The target was a plant sister chromatid cohesion protein, PDS5-like, from Mesangiospermae.

Target sequence: MSSSEQELEEQLKETGNSLLNTPSATDELLKLLDDANDLLDNVEQGPPRSMQDALLPLMKALISNELLRHSDVDVKLSVASCLTQITRITAPDAPYDDERMKV

Starting nanobody, numbered sequentially along the chain: EVQLVESGGGLVQPGGSLRLSCAASGRTSGVGVFGWFRQAPGQEREFVALIAWAIGYTDYSDSAKGRFTISRDNAKNTVYLQMNSLKPEDTGVYFCAAFGARRPRESYWGQGTQVTVSS

Nothing here was measured: every structure and every effect on binding came from computation.

## Variant 1: Arg105Ala

Arg105, in the binder's CDR3, formed a salt bridge with the target's Asp34 and a hydrogen bond to Ser78. Cutting it back to alanine left predicted binding about the same, and the starting design remained the template. Ala105 made no lasting contact, but the binder's Arg103 took over the bridge to Asp34, which probably offset the loss.

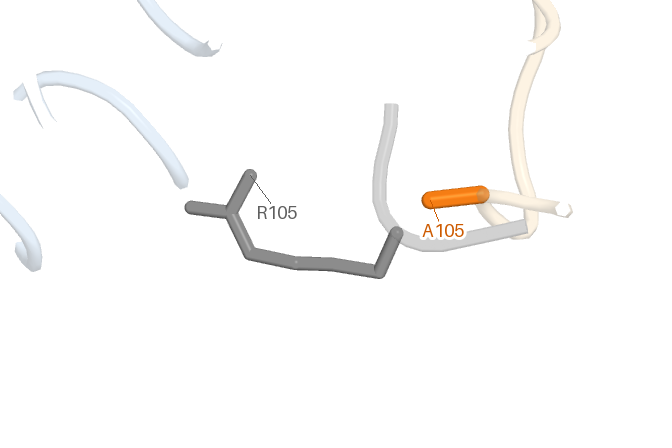
Arg105Ala, with the old binder laid onto the new pose, the old side chain gray and the new one orange; target residues, blue in close-ups, are too distant to appear. These views use one predicted model apiece and draw its polar contacts as dashes; the text goes by what most predictions agree on, which may be fewer bonds.

## Variant 2: Asp59Ile + Ala101Val + Arg102Lys

Asp59 in CDR2 formed a salt bridge with the target's Lys76. In CDR3, Ala101 only grazed the target, while Arg102 paired with its Asp41 but lay near its like-charged Arg88. This variant was predicted to bind more tightly and became the template.

Ile59 still touched Lys76. Val101 rested against Thr84 and Gln85, its backbone hydrogen-bonding to Asn37 and Ser81. Lys102 kept the Asp41 bridge and added a backbone hydrogen bond to Asn37. A snugger loop and less repulsion from Arg88 may both have contributed.

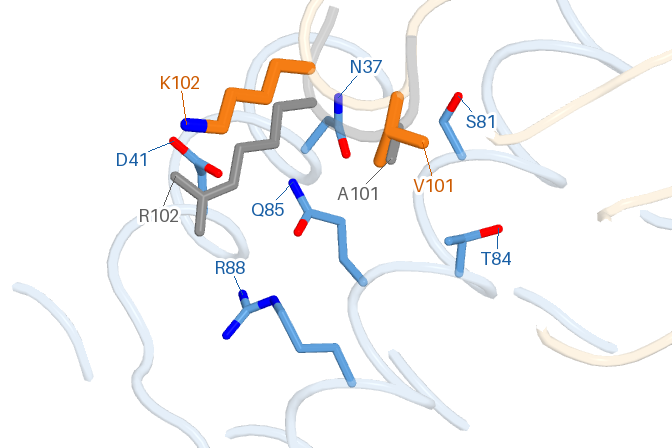
Arg102Lys and Ala101Val with target Asn37, Asp41, Ser81, Thr84, Gln85 and Arg88.

## Variant 3: Ile59Asp

The binder's Ile59, lying against the target's Lys76, reverted to aspartate. Predicted binding was essentially unchanged, so the template stayed. The salt bridge returned, while the binder's Leu50 lost touch with target Leu77. Either residue evidently served at 59, which suggested that the earlier gain came from CDR3.

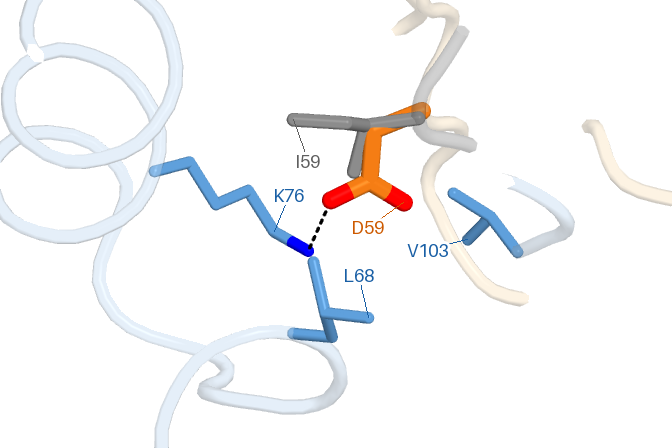
Ile59Asp with target Leu68, Lys76 and Val103.

## Variant 4: Phe99Leu + Pro104Arg

Phe99 and Pro104 in CDR3 both leaned on the target's Leu77, and the proline also met Ser78 and Ser81. The edits were expected to hurt badly and were dropped. No reliable complex emerged. Losing the aromatic ring, the proline's rigidity or both may have undone the fit around Leu77.

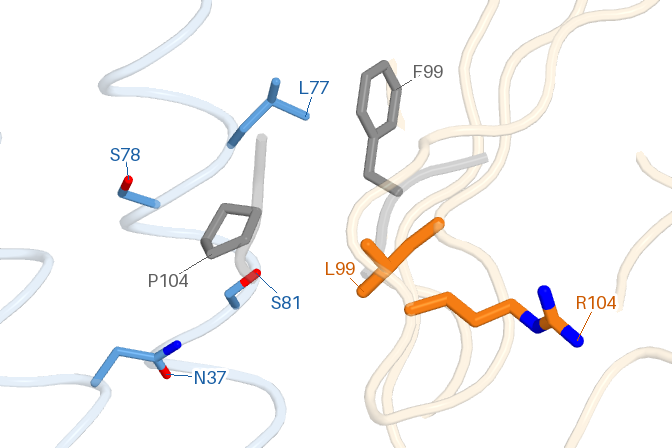
Pro104Arg and Phe99Leu, laid onto the template's pose, with target Asn37, Leu77, Ser78 and Ser81.

## Variant 5: Ile59Gln + Phe99Met

The binder's Ile59 touched the target's Lys76, and Phe99 touched its Leu77. The variant was a far poorer predicted binder. Gln59 hydrogen-bonded to the backbone of target Leu68 and Met99 reached Leu77 and Ser78, but the pose shifted, separating framework Phe47 from target Val73. The new contacts apparently could not replace the original seating.

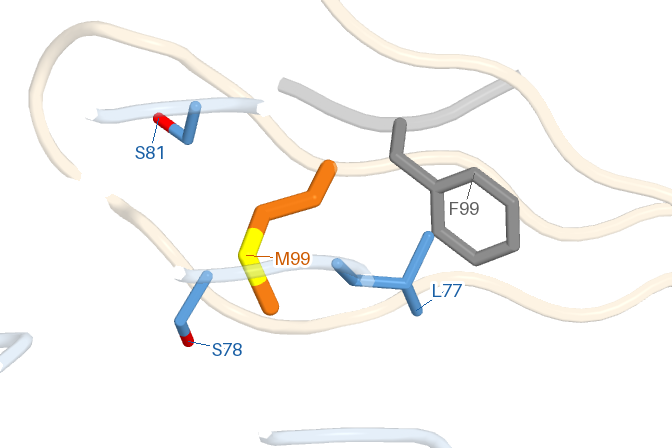
Phe99Met with target Leu77, Ser78 and Ser81.

## Variant 6: Leu50Asn + Tyr57Gln + Val101Leu

In CDR2, Leu50 met the target's Leu77, and Tyr57 covered its Leu68, Leu83, Met101 and Val103. The binder's Val101 sat against Thr84 and Gln85. This combination was predicted to bind much more weakly, with no dependable placement. Polar amides probably suited the greasy surface poorly, though the larger Leu101 could have shared the blame.

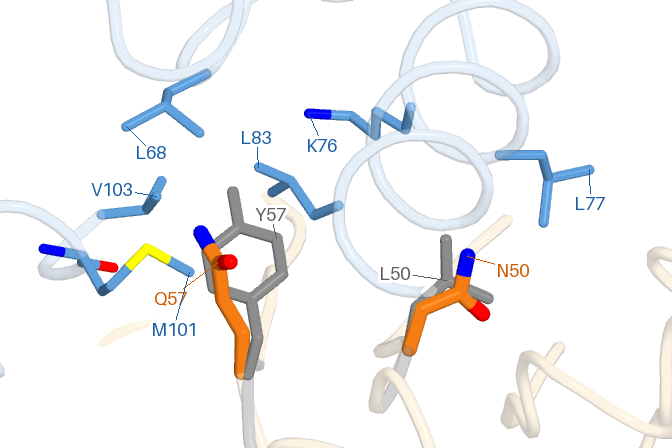
Tyr57Gln and Leu50Asn, laid onto the template's pose, with target Leu68, Leu77, Leu83 and Met101.

## Variant 7: Ile55Leu + Thr58Phe

Ile55 in CDR2 lay against the target's Leu83 and Thr87, while Thr58 just brushed its Val103. The pair was expected to hurt. Both new residues kept those contacts, so nothing local explained the decline, although the binder's Val101 lost its backbone hydrogen bond to Ser81.

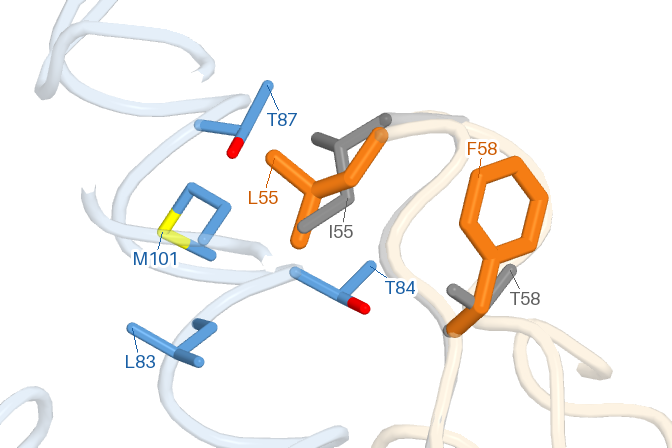
Ile55Leu and Thr58Phe with target Leu83, Thr84, Thr87 and Met101.

## Variant 8: Leu50Trp + Pro104Lys

The binder's Leu50 and Pro104 both touched the target's Leu77. Replacing them gave a much poorer predicted binder whose position was uncertain. Tryptophan may have been too bulky, and lysine would have brought charge and flexibility where a compact ring had sat.

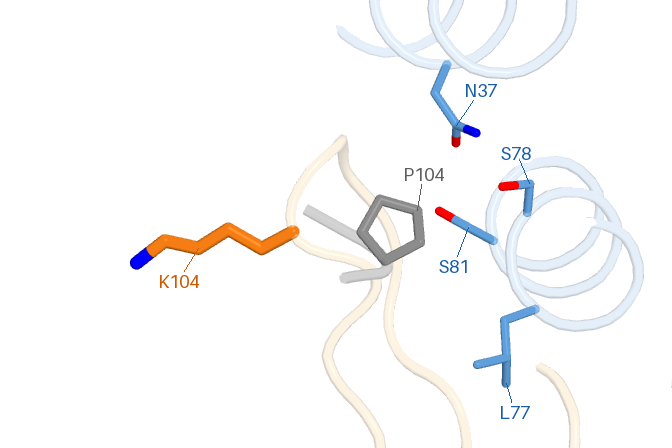
Pro104Lys with target Asn37, Leu77, Ser78 and Ser81.

## Variant 9: Phe99Ile

Here only the binder's Phe99, against target Leu77, changed. The edit was expected to hurt severely, and no convincing pose was found. Hydrophobicity alone was evidently insufficient. As with leucine and methionine, the likely missing feature was the flat ring, which may both cover Leu77 and brace CDR3.

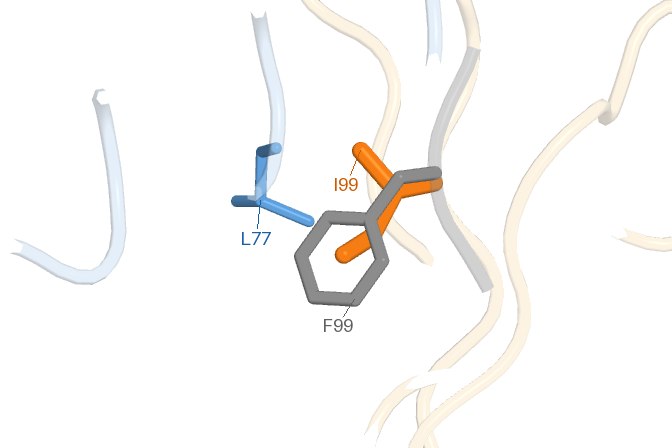
Phe99Ile, laid onto the template's pose, with target Leu77.

## Variant 10: Gly32Asp

Gly32 in CDR1 had no persistent contact with the target. With aspartate there, the nanobody was predicted to bind more weakly. Asp32 reached the target's Thr84, but the binder's Gly100 lost a backbone hydrogen bond to Ser81. The added side chain may have nudged CDR3 out of place.

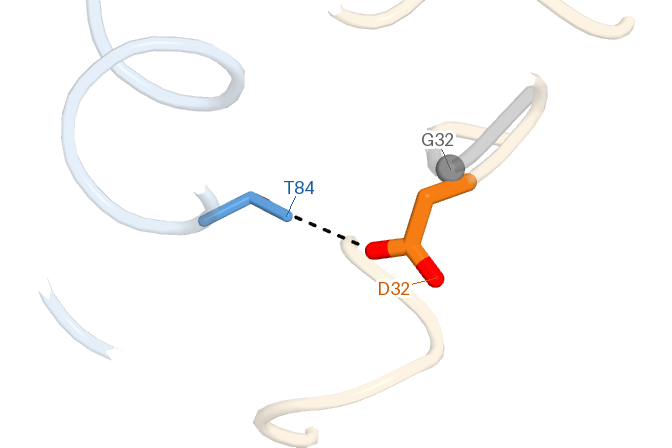
Gly32Asp with target Thr84.

## Variant 11: Tyr57Lys + Phe99Leu

The binder's Tyr57 spanned the hydrophobic patch around target Leu68 and Leu83, and Phe99 met Leu77. The variant was a far poorer predicted binder and adopted a different pose. Leu99 still touched Leu77, but Lys57 lay against Thr84 and Thr87 instead. A charged chain probably could not substitute for the ring, although the loss of Phe99 might alone have sufficed.

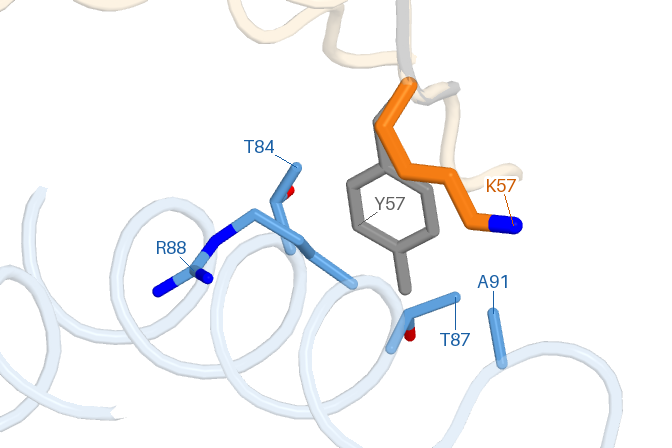
Tyr57Lys, with the old binder laid onto the new pose, beside target Thr84, Thr87, Arg88 and Ala91.

## Variant 12: Leu50Gln

The binder's Leu50, in contact with target Leu77, became glutamine. This single edit was expected to hurt greatly, leaving no trustworthy arrangement of the two proteins. Burying a polar amide in place of a closely fitting leucine was the likely cost.

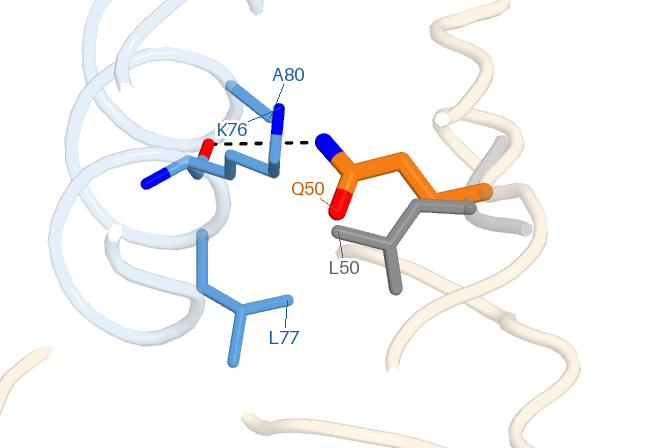
Leu50Gln with target Lys76, Leu77 and Ala80.

## Variant 13: Leu50Ile + Thr58Lys + Arg105Lys

The binder's Leu50 touched target Leu77, Thr58 skimmed Val103, and Arg105 bridged to Asp34. The variant was predicted to bind far more weakly. Ile50 met Lys76 and Leu77, but Lys58 made no stable contact and Lys105 hardly reached Asp34. The CDR3 backbone also lost its hydrogen bonds to Ser81, suggesting a loosened loop, though no single edit could be blamed.

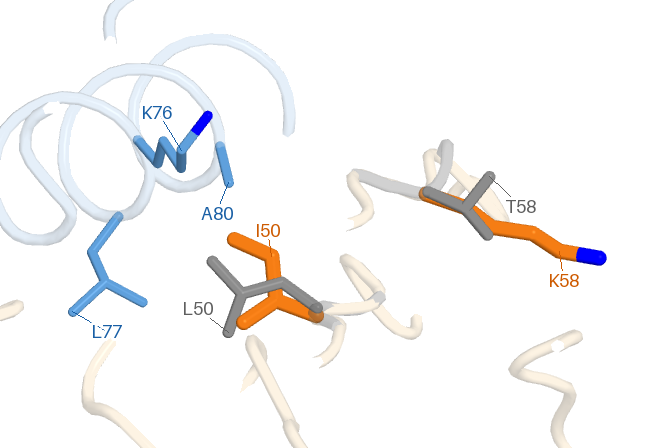
Leu50Ile and Thr58Lys with target Lys76, Leu77 and Ala80.

## Variant 14: Ile59Asp + Arg103Asn

The binder's Ile59 lay against target Lys76, while Arg103 in CDR3 had no regular partner on the target. The result was a better predicted binder and became the template.

Asp59 restored the Lys76 salt bridge, and the binder's Arg105 gained a salt bridge and a hydrogen bond with target Asp74. Since Ile59Asp alone had been neutral, Arg103Asn probably made the difference. Asn103 held no contact itself, so it may have acted by letting the loop settle.

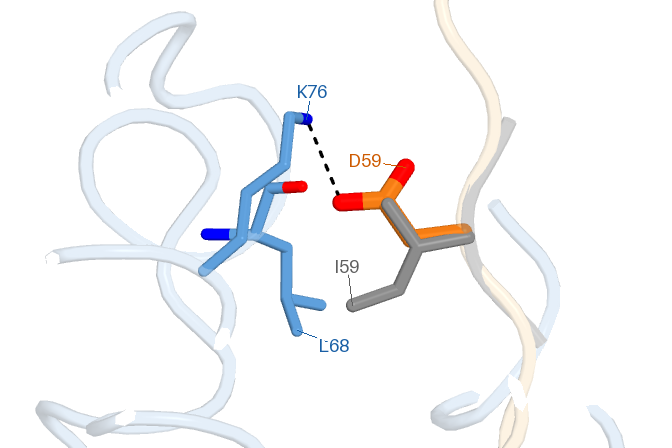
Ile59Asp with target Leu68 and Lys76.

## Variant 15: Val33Ile

Val33 in CDR1 touched the target's Ala80. Lengthening it to isoleucine was expected to help, and the edit joined the template. Ile33 kept Ala80 and also reached Leu77 and Ser81. The extra carbon likely filled spare room against the helix, outweighing the loss of the hydrogen bond between binder Gly100 and Ser81.

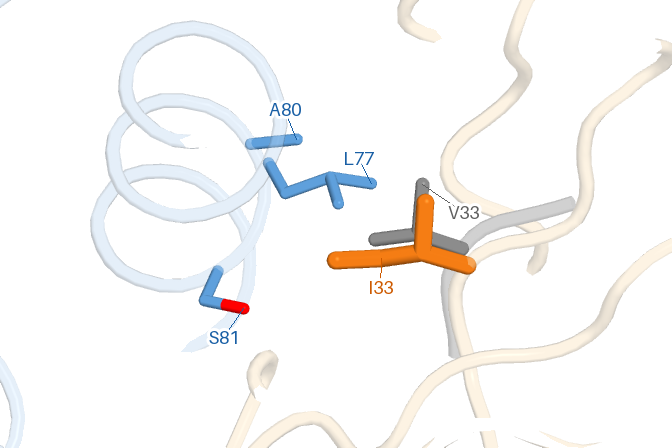
Val33Ile with target Leu77, Ala80 and Ser81.

## Variant 16: Leu50Arg + Ile55Leu + Tyr57Met

In this template, Leu50 lay against the target's Lys76, Ile55 against Leu83, Thr84 and Thr87, and Tyr57 against Leu68, Ala80, Leu83 and Met101. The variant was predicted to bind much more weakly and could not be placed with confidence. A long, positive side chain beside Lys76 and the loss of the tyrosine ring were both plausible causes.

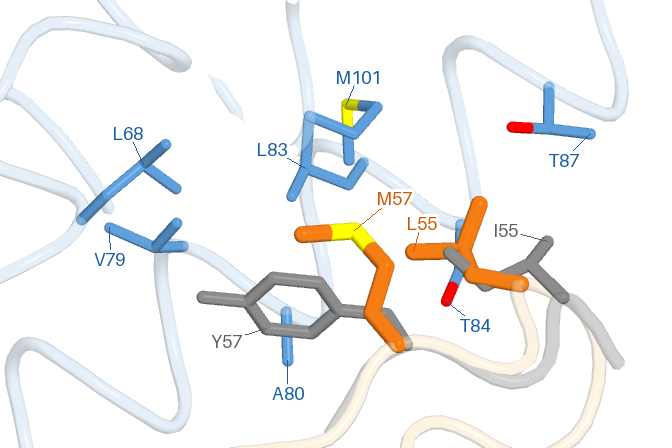
Tyr57Met and Ile55Leu, laid onto the template's pose, with target Leu68, Ala80, Leu83, Thr87 and Met101.

## The final design

Variant 15 was the best overall, a far better predicted binder than the start, with a confidently modelled interface. It carried Val33Ile + Ala101Val + Arg102Lys + Arg103Asn, with position 59 back at aspartate.

Final sequence: EVQLVESGGGLVQPGGSLRLSCAASGRTSGVGIFGWFRQAPGQEREFVALIAWAIGYTDYSDSAKGRFTISRDNAKNTVYLQMNSLKPEDTGVYFCAAFGVKNPRESYWGQGTQVTVSS

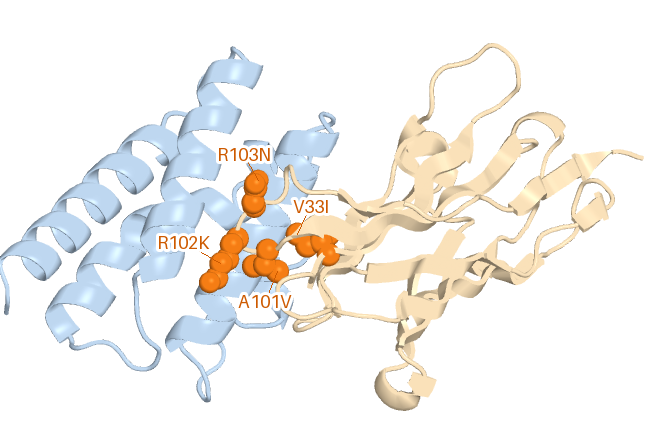
The final complex, target pale blue and binder pale orange, with side chains that differ from the start as orange spheres.

The predictions favored close nonpolar cover of the target's helical surface from Val73 to Thr87. On the binder, Phe99 and Leu50 tolerated none of the replacements tried, and Ile33 improved the fit at Leu77 and Ala80. Framework Phe37 and Phe47 covered Val73. Ile55 and Tyr57 lay over Leu83, and Pro104 over Leu77, though these were only ever changed in combination.

Around this core, the favored design had Val101 against target Thr84 and Gln85, Lys102 facing Asp41, Arg105 facing Asp34 and Asp74, and neutral Asn103 between them. Either aspartate or isoleucine at 59 suited Lys76. The predictions argued against polar or reshaped side chains at 50, giving up the rings at 57, 99 and 104, and putting aspartate in place of Gly32.